# Substitutions in a minibinder against a Gordonia MaoC family dehydratase

The target is a MaoC family dehydratase from Gordonia.

Target sequence: MSEQTDVVWTAEEIIDTERVRRYGVVAGDSNAIHTDPEAARAAGLPAPVAHGMLTAGIVLGHATRWATENGFVLAGYDTRFVAPVYVTPGDPARLQLSAKRSRPDRLDISVAVVTEEGTKAVLRPMRVQIAPLDAQ

Starting minibinder: SKELLKFLQKALGGKLWIVLQRSVDDDGKKKKPPPFAVDPDADNVVIPLDVEGMSDDLEKQLKDAVKKAVKEKKTVAIGVDLDKQKLTVKDLN

Predicted starting complex, target first:
Amino acid sequence: MSEQTDVVWTAEEIIDTERVRRYGVVAGDSNAIHTDPEAARAAGLPAPVAHGMLTAGIVLGHATRWATENGFVLAGYDTRFVAPVYVTPGDPARLQLSAKRSRPDRLDISVAVVTEEGTKAVLRPMRVQIAPLDAQ
Amino acid sequence: SKELLKFLQKALGGKLWIVLQRSVDDDGKKKKPPPFAVDPDADNVVIPLDVEGMSDDLEKQLKDAVKKAVKEKKTVAIGVDLDKQKLTVKDLN
Repeated sequence: MSEQTDVVWTAEEIIDTERVRRYGVVAGDSNAIHTDPEAARAAGLPAPVAHGMLTAGIVLGHATRWATENGFVLAGYDTRFVAPVYVTPGDPARLQLSAKRSRPDRLDISVAVVTEEGTKAVLRPMRVQIAPLDAQ
Repeated sequence: SKELLKFLQKALGGKLWIVLQRSVDDDGKKKKPPPFAVDPDADNVVIPLDVEGMSDDLEKQLKDAVKKAVKEKKTVAIGVDLDKQKLTVKDLN
């Protein structure tokens, strides 16, 4: 038996407007489409949109915690954004994360936003390379 | 460089974000640095693992910045620009 795709962790995260605003300050990207409903509408969006790299950072934070607790370091990641995460004041986004150990040296991490119609993938599963921390 | 990465991940307890950056593309033209993949609310550390090309001085600067952040109990994001051999430190609070 050689299956290595069992889920090793799951997480839920809430993204509200303040979390998006704080990311914008840190990353130097405070474009109003991320926090202001009127600016988003003027740009042709139905609502303010969270930065994709905030979502990636949230995923990597959880991956780092798991890796540290399990004797690994992160060696890199790769992903592609496939759907926006909309966040309006008073209506935060809820994300569901699920990580599988797809290979001895890799996690594949799914990220979906919860909507009234079910869940919708936000990223192609992030491929996270891991390596032993190894305390030899 | 594995020793450095082990130190960073073990020592920090999730209060430090480290992102490697390049200030020029492969053909030498200046480009805007990519955004940090960072969650400002996380307790976690995100450490880019490819630190080849880091000068001894840059490695010392990184260790010093980490030690300062730990002593001051601050959450910071540290960018490492391998082309310029420079650090960028941003307070996440």

Every structure and binding outcome here is computed, so each is a plausible estimate and none is a measurement.

## Val46Leu

How does Val46Leu, in the binder's second strand, compare with the starting design?

Result: It ranks worse, so the start remains the current lead. Leucine adds a carbon and generally suits strands less well than valine, but neither design docks reliably, leaving no contacts to explain the difference.

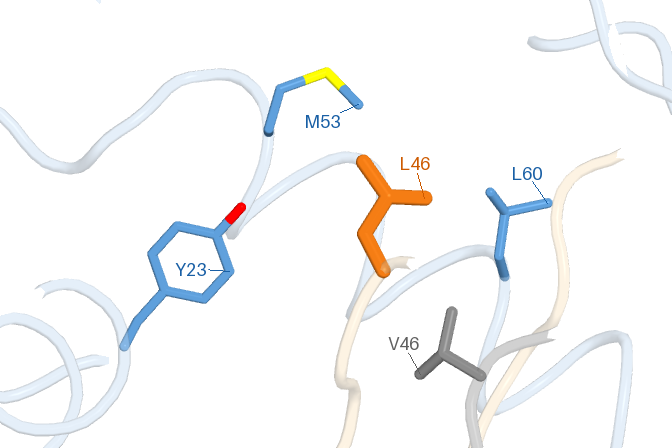
Val46Leu near target Tyr23, Met53 and Leu60, with the old binder overlaid on the new pose, the old side chain gray, the new one orange and target residues blue. Here and below, any dashes link polar atoms that lie close in one sampled model; some don't hold up in repeat predictions, and the text doesn't count them.

## Ala37Ile and Lys90Arg

What happens with Ala37Ile in a binder loop and Lys90Arg in the fourth strand?

Result: The calculation disfavors the pair, and it is dropped. One substitution adds branched bulk and the other keeps a positive charge. With no dependable placement before or after, the cause is unclear.

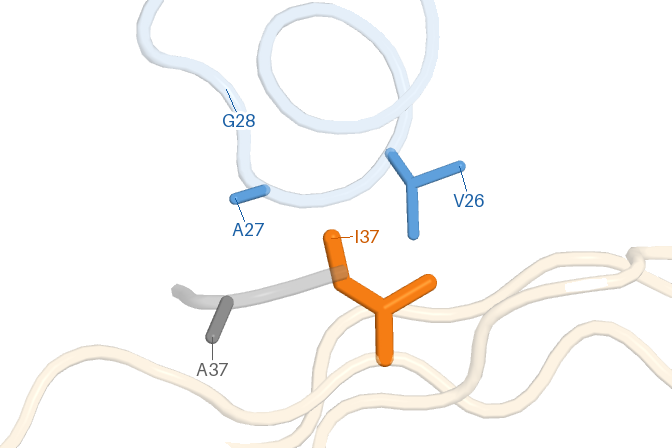
Ala37Ile near target Val26, Ala27 and Gly28, with the old binder overlaid on the new pose.

## Asp41Pro, Asn44Tyr and Leu49Arg

How do the loop substitutions Asp41Pro, Asn44Tyr and Leu49Arg fare?

Result: They come out behind in the prediction and are not kept. They remove an acid, add an aromatic ring and put a charge in place of a hydrophobic group, but the binder still has no settled position from which to judge them.

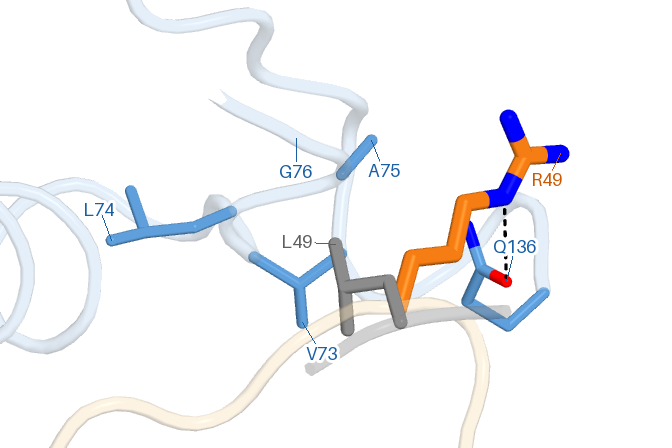
Leu49Arg beside target Val73, Leu74, Ala75 and Gly76.

## Trp17Thr and Pro48Val

What follows from Trp17Thr and Pro48Val, in the first and second strands?

Result: This design ranks better and becomes the current lead. The binder now has a credible docked position, though neither new residue touches the target consistently. Threonine and valine both suit strands, and replacing proline restores a backbone NH, so the gain may come from a better-formed sheet.

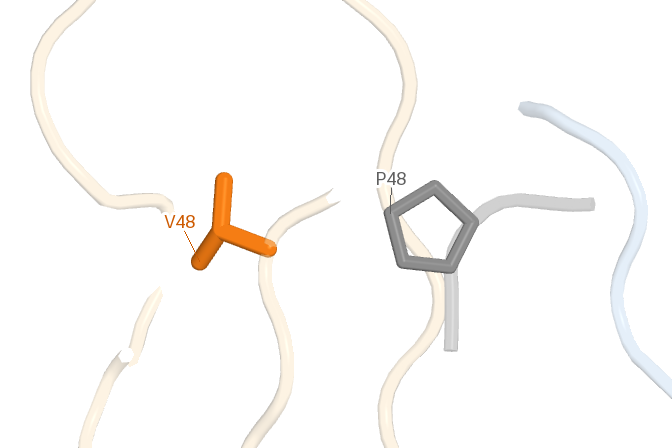
Pro48Val, with the old binder overlaid on the new pose and no target residue near enough to draw.

## Gly79Ile

What does Gly79Ile do in the third strand?

Result: The ranking is essentially unchanged, and the current lead stays. Neither glycine nor isoleucine makes lasting contact with the target here, which may be why the added bulk matters so little.

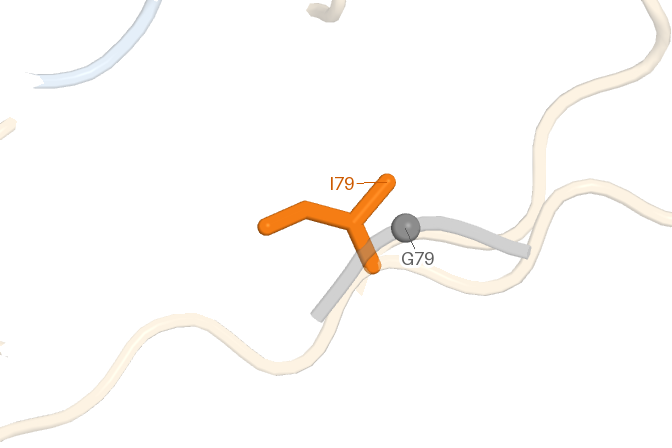
Gly79Ile, with no target residue near enough to draw.

## Leu5Ala, Asp26Glu and Pro40Ile

How does a design with Leu5Ala in the first helix and Asp26Glu and Pro40Ile in loops compare?

Result: It falls far behind in the prediction and is discarded. In the current lead, binder Leu5 rests against target Val73, Pro40 lies on target Arg22 and Tyr23, and Asp26 has no regular partner. The variant no longer docks convincingly. Shortening Leu5 or losing the rigid ring of Pro40 could each be responsible.

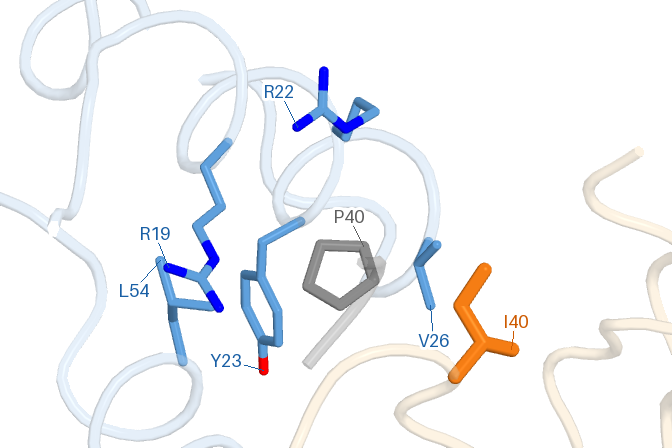
Pro40Ile near target Arg22, Tyr23 and Val26, with the variant overlaid on the earlier pose.

## Pro35Gln, Thr75Pro and Gly79Ile

What about Pro35Gln and Thr75Pro in loops, together with Gly79Ile?

Result: The calculation favors them, and all three enter the current lead. Binder Gln35 only grazes target Met53, where proline sat more snugly, while positions 75 and 79 stay off the interface. The backbones of binder Pro40 and Leu92 gain hydrogen bonds to target Arg22, although Val38 loses its contact with target Tyr23.

Gly79Ile made little difference alone, so the loop substitutions may be what shifts the fit.

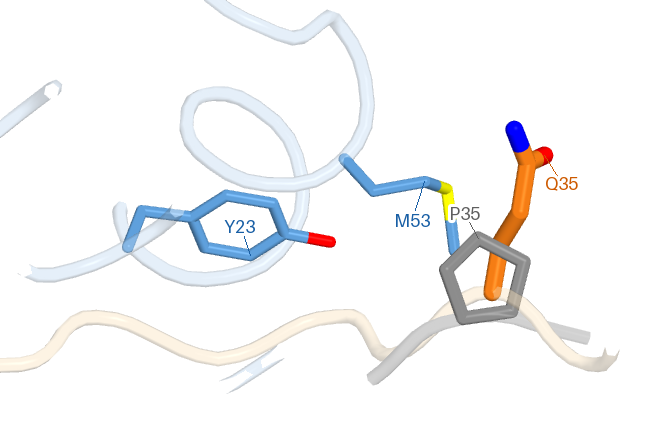
Pro35Gln beside target Tyr23 and Met53.

## Val70Lys

How does Val70Lys, in the second helix, fare?

Result: It comes out ahead in the prediction and joins the current lead. Neither side chain engages the target steadily, but binder Gln9 gains a hydrogen bond to target Thr68. Lysine generally suits helices and solvent better than valine, so the benefit is plausibly indirect, through the binder's fold.

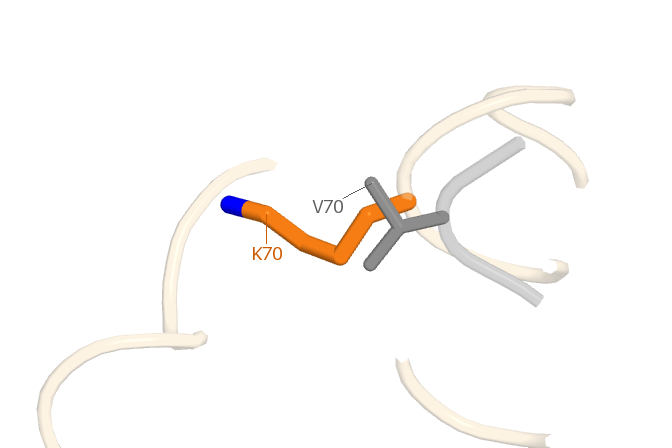
Val70Lys, with no target residue near enough to draw.

## Gln35Tyr and Pro40Asp

What is the effect of the loop substitutions Gln35Tyr and Pro40Asp?

Result: The design ranks far worse and is set aside. Binder Gln35 had settled against target Met53, while Pro40 lay on target Arg22 and Tyr23, its backbone hydrogen-bonding to that arginine. The variant has no reliable placement. Aspartate might seem a good partner for arginine, but it lacks proline's nonpolar ring and rigidity. The bulky tyrosine could also be at fault.

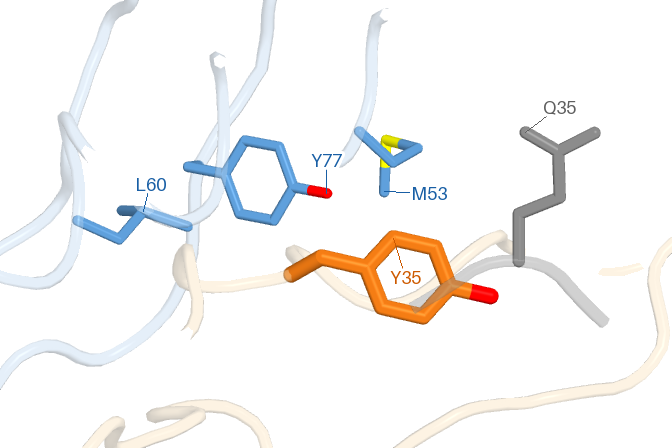
Gln35Tyr near target Met53, Leu60 and Tyr77, with the variant overlaid on the earlier pose.

## Lys2Gln, Leu5Trp and Asp41Glu

How do Lys2Gln and Leu5Trp in the first helix perform alongside Asp41Glu in a loop?

Result: They are disfavored by the calculation and not carried forward. Binder position 2 still only skims the target's C-terminal end. Trp5 presses more fully than leucine on target Val73 and Leu133, but binder Lys6 leaves Leu133, and Gln9 loses its hydrogen bonds to target Thr68 and Phe72.

Glu41 keeps the salt bridges to target Arg19 and Arg22, yet its longer side chain approaches target Asp16. That repulsion, or a helix nudged by tryptophan, may outweigh the extra packing.

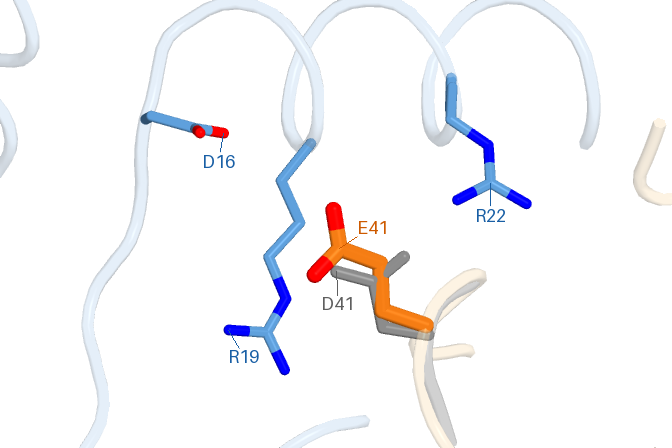
Asp41Glu among target Asp16, Arg19 and Arg22.

## Lys6Phe, Phe36Leu and Asp39Glu

Where does a design with Lys6Phe in the first helix and Phe36Leu and Asp39Glu in a loop rank?

Result: It ranks far worse, so the current lead holds. Binder Lys6 lay against target Leu133, and the Phe36 backbone hydrogen-bonded to target Tyr23. Asp39 formed a salt bridge with target Arg19 while nestling against Gly57 and Ile58. The variant loses any dependable docking. Glutamate keeps the charge but may be too long for that spot, though the other substitutions could matter as much.

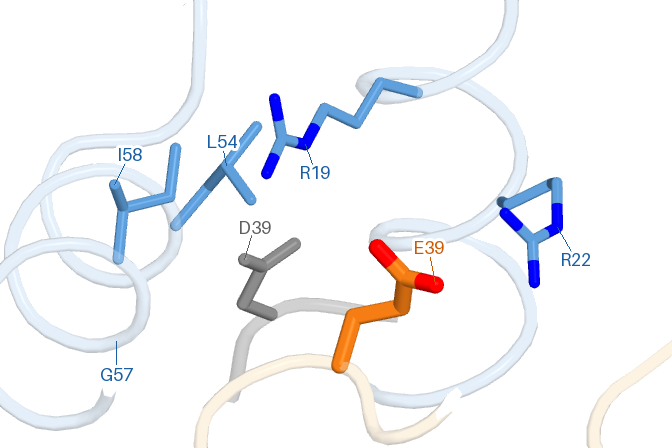
Asp39Glu near target Arg19, Gly57 and Ile58, with the variant overlaid on the earlier pose.

## Leu20Ser, Ala37Pro and Val45Pro

What comes of Leu20Ser in the first strand, with Ala37Pro and Val45Pro in loops?

Result: The design comes out far ahead in the prediction and becomes the current lead. Binder Ala37 reached only target Ala56, whereas Pro37 also meets Met53, Leu60 and Tyr77. Position 20 stays off the interface, and Pro45, like the valine before it, merely brushes the target near Thr64.

Binder Phe36 gains contact with target Val26, Asn44 hydrogen-bonds to the backbone of target Gly61, and the Ile47 backbone bonds to target Thr64. Binder Lys6 and Gln9 lose their contacts. A proline that fills a hydrophobic patch while stiffening the loop is a likely contributor, although it is not tested alone.

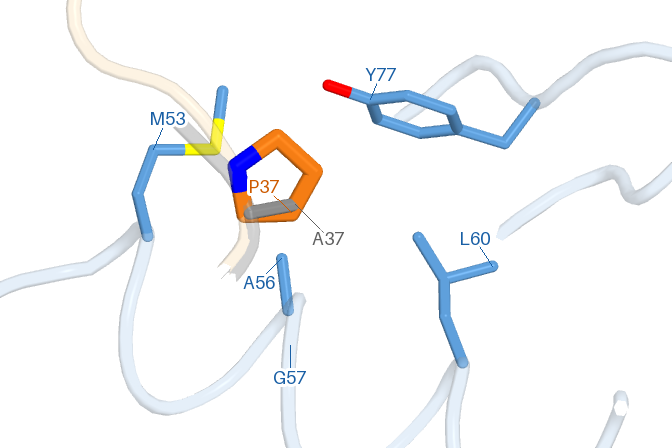
Ala37Pro among target Met53, Ala56, Leu60 and Tyr77.

## Phe36Tyr and Leu49Lys

How do the loop substitutions Phe36Tyr and Leu49Lys compare?

Result: The calculation strongly disfavors them, and neither is kept. Binder Tyr36 retains the backbone bond to target Tyr23 and the contact with Ala27, but loses Val26. Leu49 paired backbone to backbone with target Leu74, whereas Lys49 only grazes Ala75.

Despite some new contacts elsewhere, binder Pro37 leaves target Met53, Val46 leaves target Leu60, and Asn44 loses its bond to target Gly61. Added polarity beside these nonpolar surfaces may unseat the whole segment.

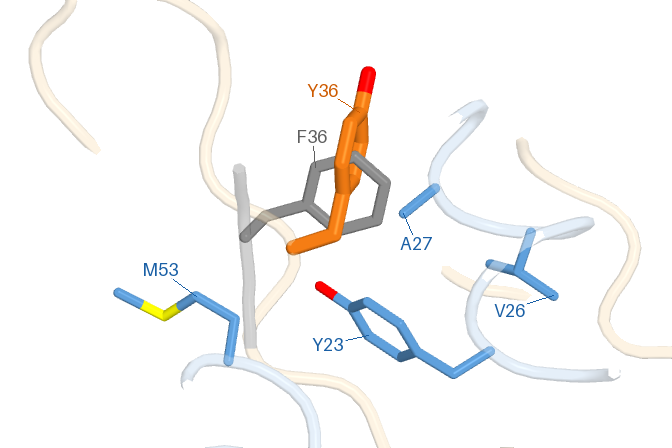
Phe36Tyr beside target Tyr23, Val26 and Ala27.

## Pro37Gln, Asp39Asn and Val46Leu

What happens with Pro37Gln and Asp39Asn in the loop and Val46Leu in the second strand?

Result: The design lands far behind in the prediction and is dropped. It has no trustworthy docked position. Glutamine puts a polar group where binder Pro37 filled the hydrophobic patch, and asparagine removes the charge that paired with target Arg19. Leucine enlarges a residue that lay against target Leu60 and Gly61. Any of these could contribute.

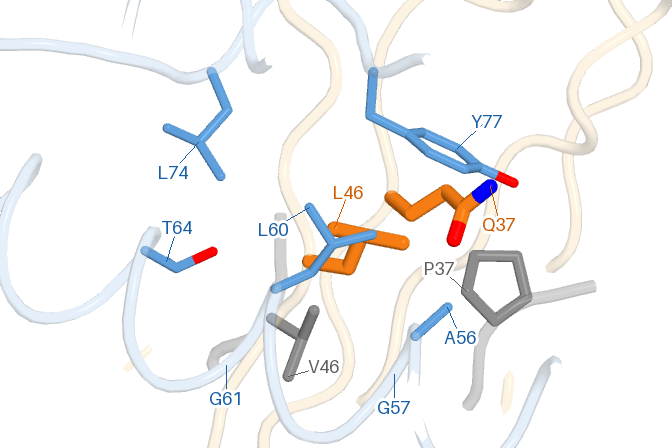
Pro37Gln and Val46Leu near target Ala56, Leu60, Gly61 and Tyr77, with the variant overlaid on the earlier pose.

## Leu16Ile, Ala42Gly and Glu59Lys

How do Leu16Ile and Ala42Gly in loops fare with Glu59Lys in the second helix?

Result: They rank better, and the current lead takes all three. Binder positions 16 and 59 remain off the interface, while Gly42 newly brushes target Arg19. Binder Pro40 gains contact with target Val26. Asp41 gives up its salt bridge to target Arg19, leans on Arg22 and approaches the like-charged Glu18, and Asn44 loses its bond to target Gly61.

Glycine may let the loop relax, but these mixed changes do not clearly explain the gain.

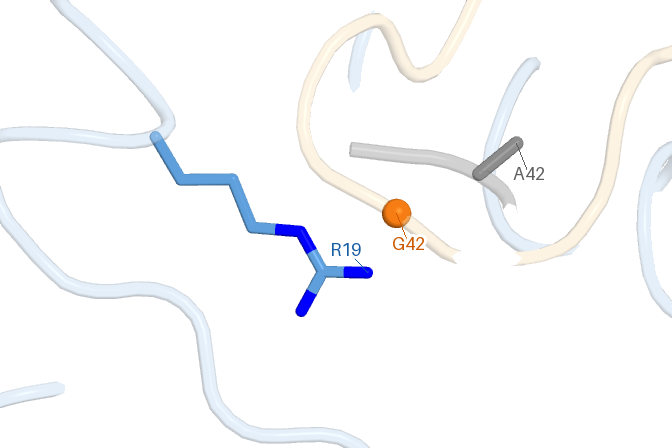
Ala42Gly beside target Arg19.

## Ser1Leu, Pro34Ile and Asn44Ala

What do Ser1Leu at the N-terminus and Pro34Ile and Asn44Ala in loops do?

Result: They come out behind in the prediction, leaving the current lead unchanged. Binder Leu1 lacks the backbone hydrogen bond that serine made with target Leu133, and position 34 only skims target Ala27 either way. Asn44 sat against target Gly61 and hydrogen-bonded to Arg65, while alanine hardly reaches them and has no polar side chain to offer.

The lost hydrogen bonds may account for the drop, even though binder Asp41 moves away from target Glu18.

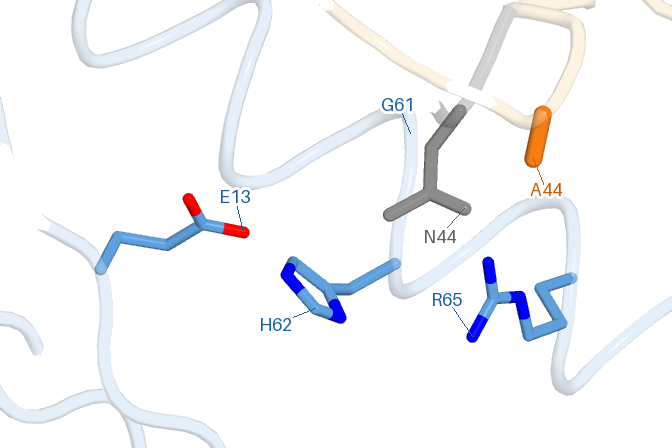
Asn44Ala near target Gly61, His62 and Arg65.

## Leu5Met, Pro37Tyr and Pro40Gln

How does Leu5Met in the first helix perform with Pro37Tyr and Pro40Gln in the loop?

Result: This design is heavily disfavored by the calculation and is not kept. Binder Leu5 touched target Leu133, Pro37 filled the hydrophobic patch, and Pro40 lay across target Arg22, Tyr23 and Val26. The variant finds no reliable placement. Tyrosine may be too large for the patch, and replacing both prolines probably loosens the loop.

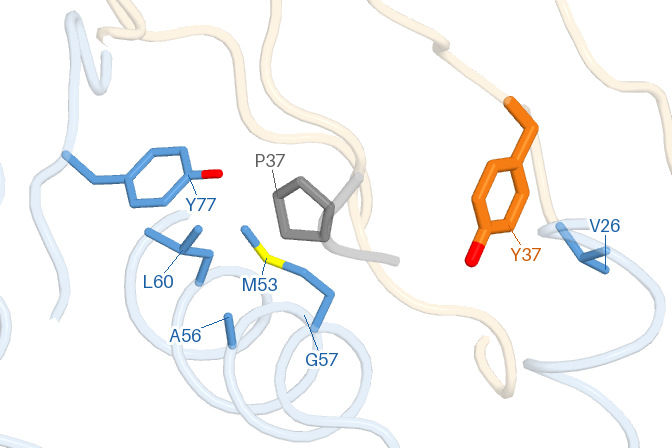
Pro37Tyr near target Met53, Ala56, Leu60 and Tyr77, with the variant overlaid on the earlier pose.

## The overall lead

The best design is the one formed by adding Leu16Ile, Ala42Gly and Glu59Lys. It also carries Trp17Thr, Leu20Ser, Pro35Gln, Ala37Pro, Val45Pro, Pro48Val, Val70Lys, Thr75Pro and Gly79Ile. It ranks far better than the start, and its interface is predicted with confidence.

Final minibinder: SKELLKFLQKALGGKITIVSQRSVDDDGKKKKPPQFPVDPDGDNPVIVLDVEGMSDDLKKQLKDAVKKAKKEKKPVAIIVDLDKQKLTVKDLN

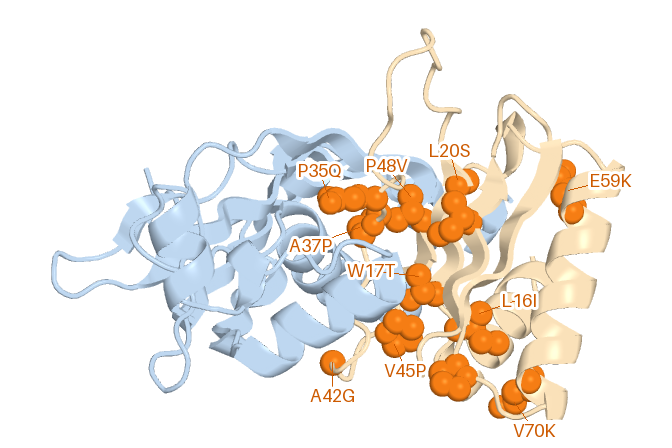
The final complex, with the target pale blue, the binder pale orange and side chains that differ from the start as orange spheres.

## What this target wants from a binder

The predictions favor a loop with compact nonpolar anchors: Pro37 in the target patch of Met53, Ala56, Leu60 and Tyr77, and Pro40 on target Arg22, Tyr23 and Val26. Beside them, binder Phe36 covers target Val26 and Ala27.

They favor short polar side chains around these anchors. Binder Asp39 and Asp41 pair with target Arg19 and Arg22 respectively, Asn44 bonds to target Arg65, and Gln35 bonds to target Asp29.

Along the second strand, they favor binder Val46 and Val48 against target Leu60, with the backbones of Ile47 and Leu49 bonding to target Thr64 and Leu74. At the edges, leucines of the binder's first helix cover target Thr68, Val73 and Leu133, the Ser1 backbone pairs with Leu133, and the binder's C-terminal backbone bonds to target Arg22.

The calculation disfavors designs that replace Pro37 or Pro40, lengthen or neutralize Asp39, lengthen Asp41, enlarge Val46, swap Phe36 or Asn44, or put a positive charge at position 49. Most of these substitutions are tested only in combination, so the cautions about individual positions remain inferences.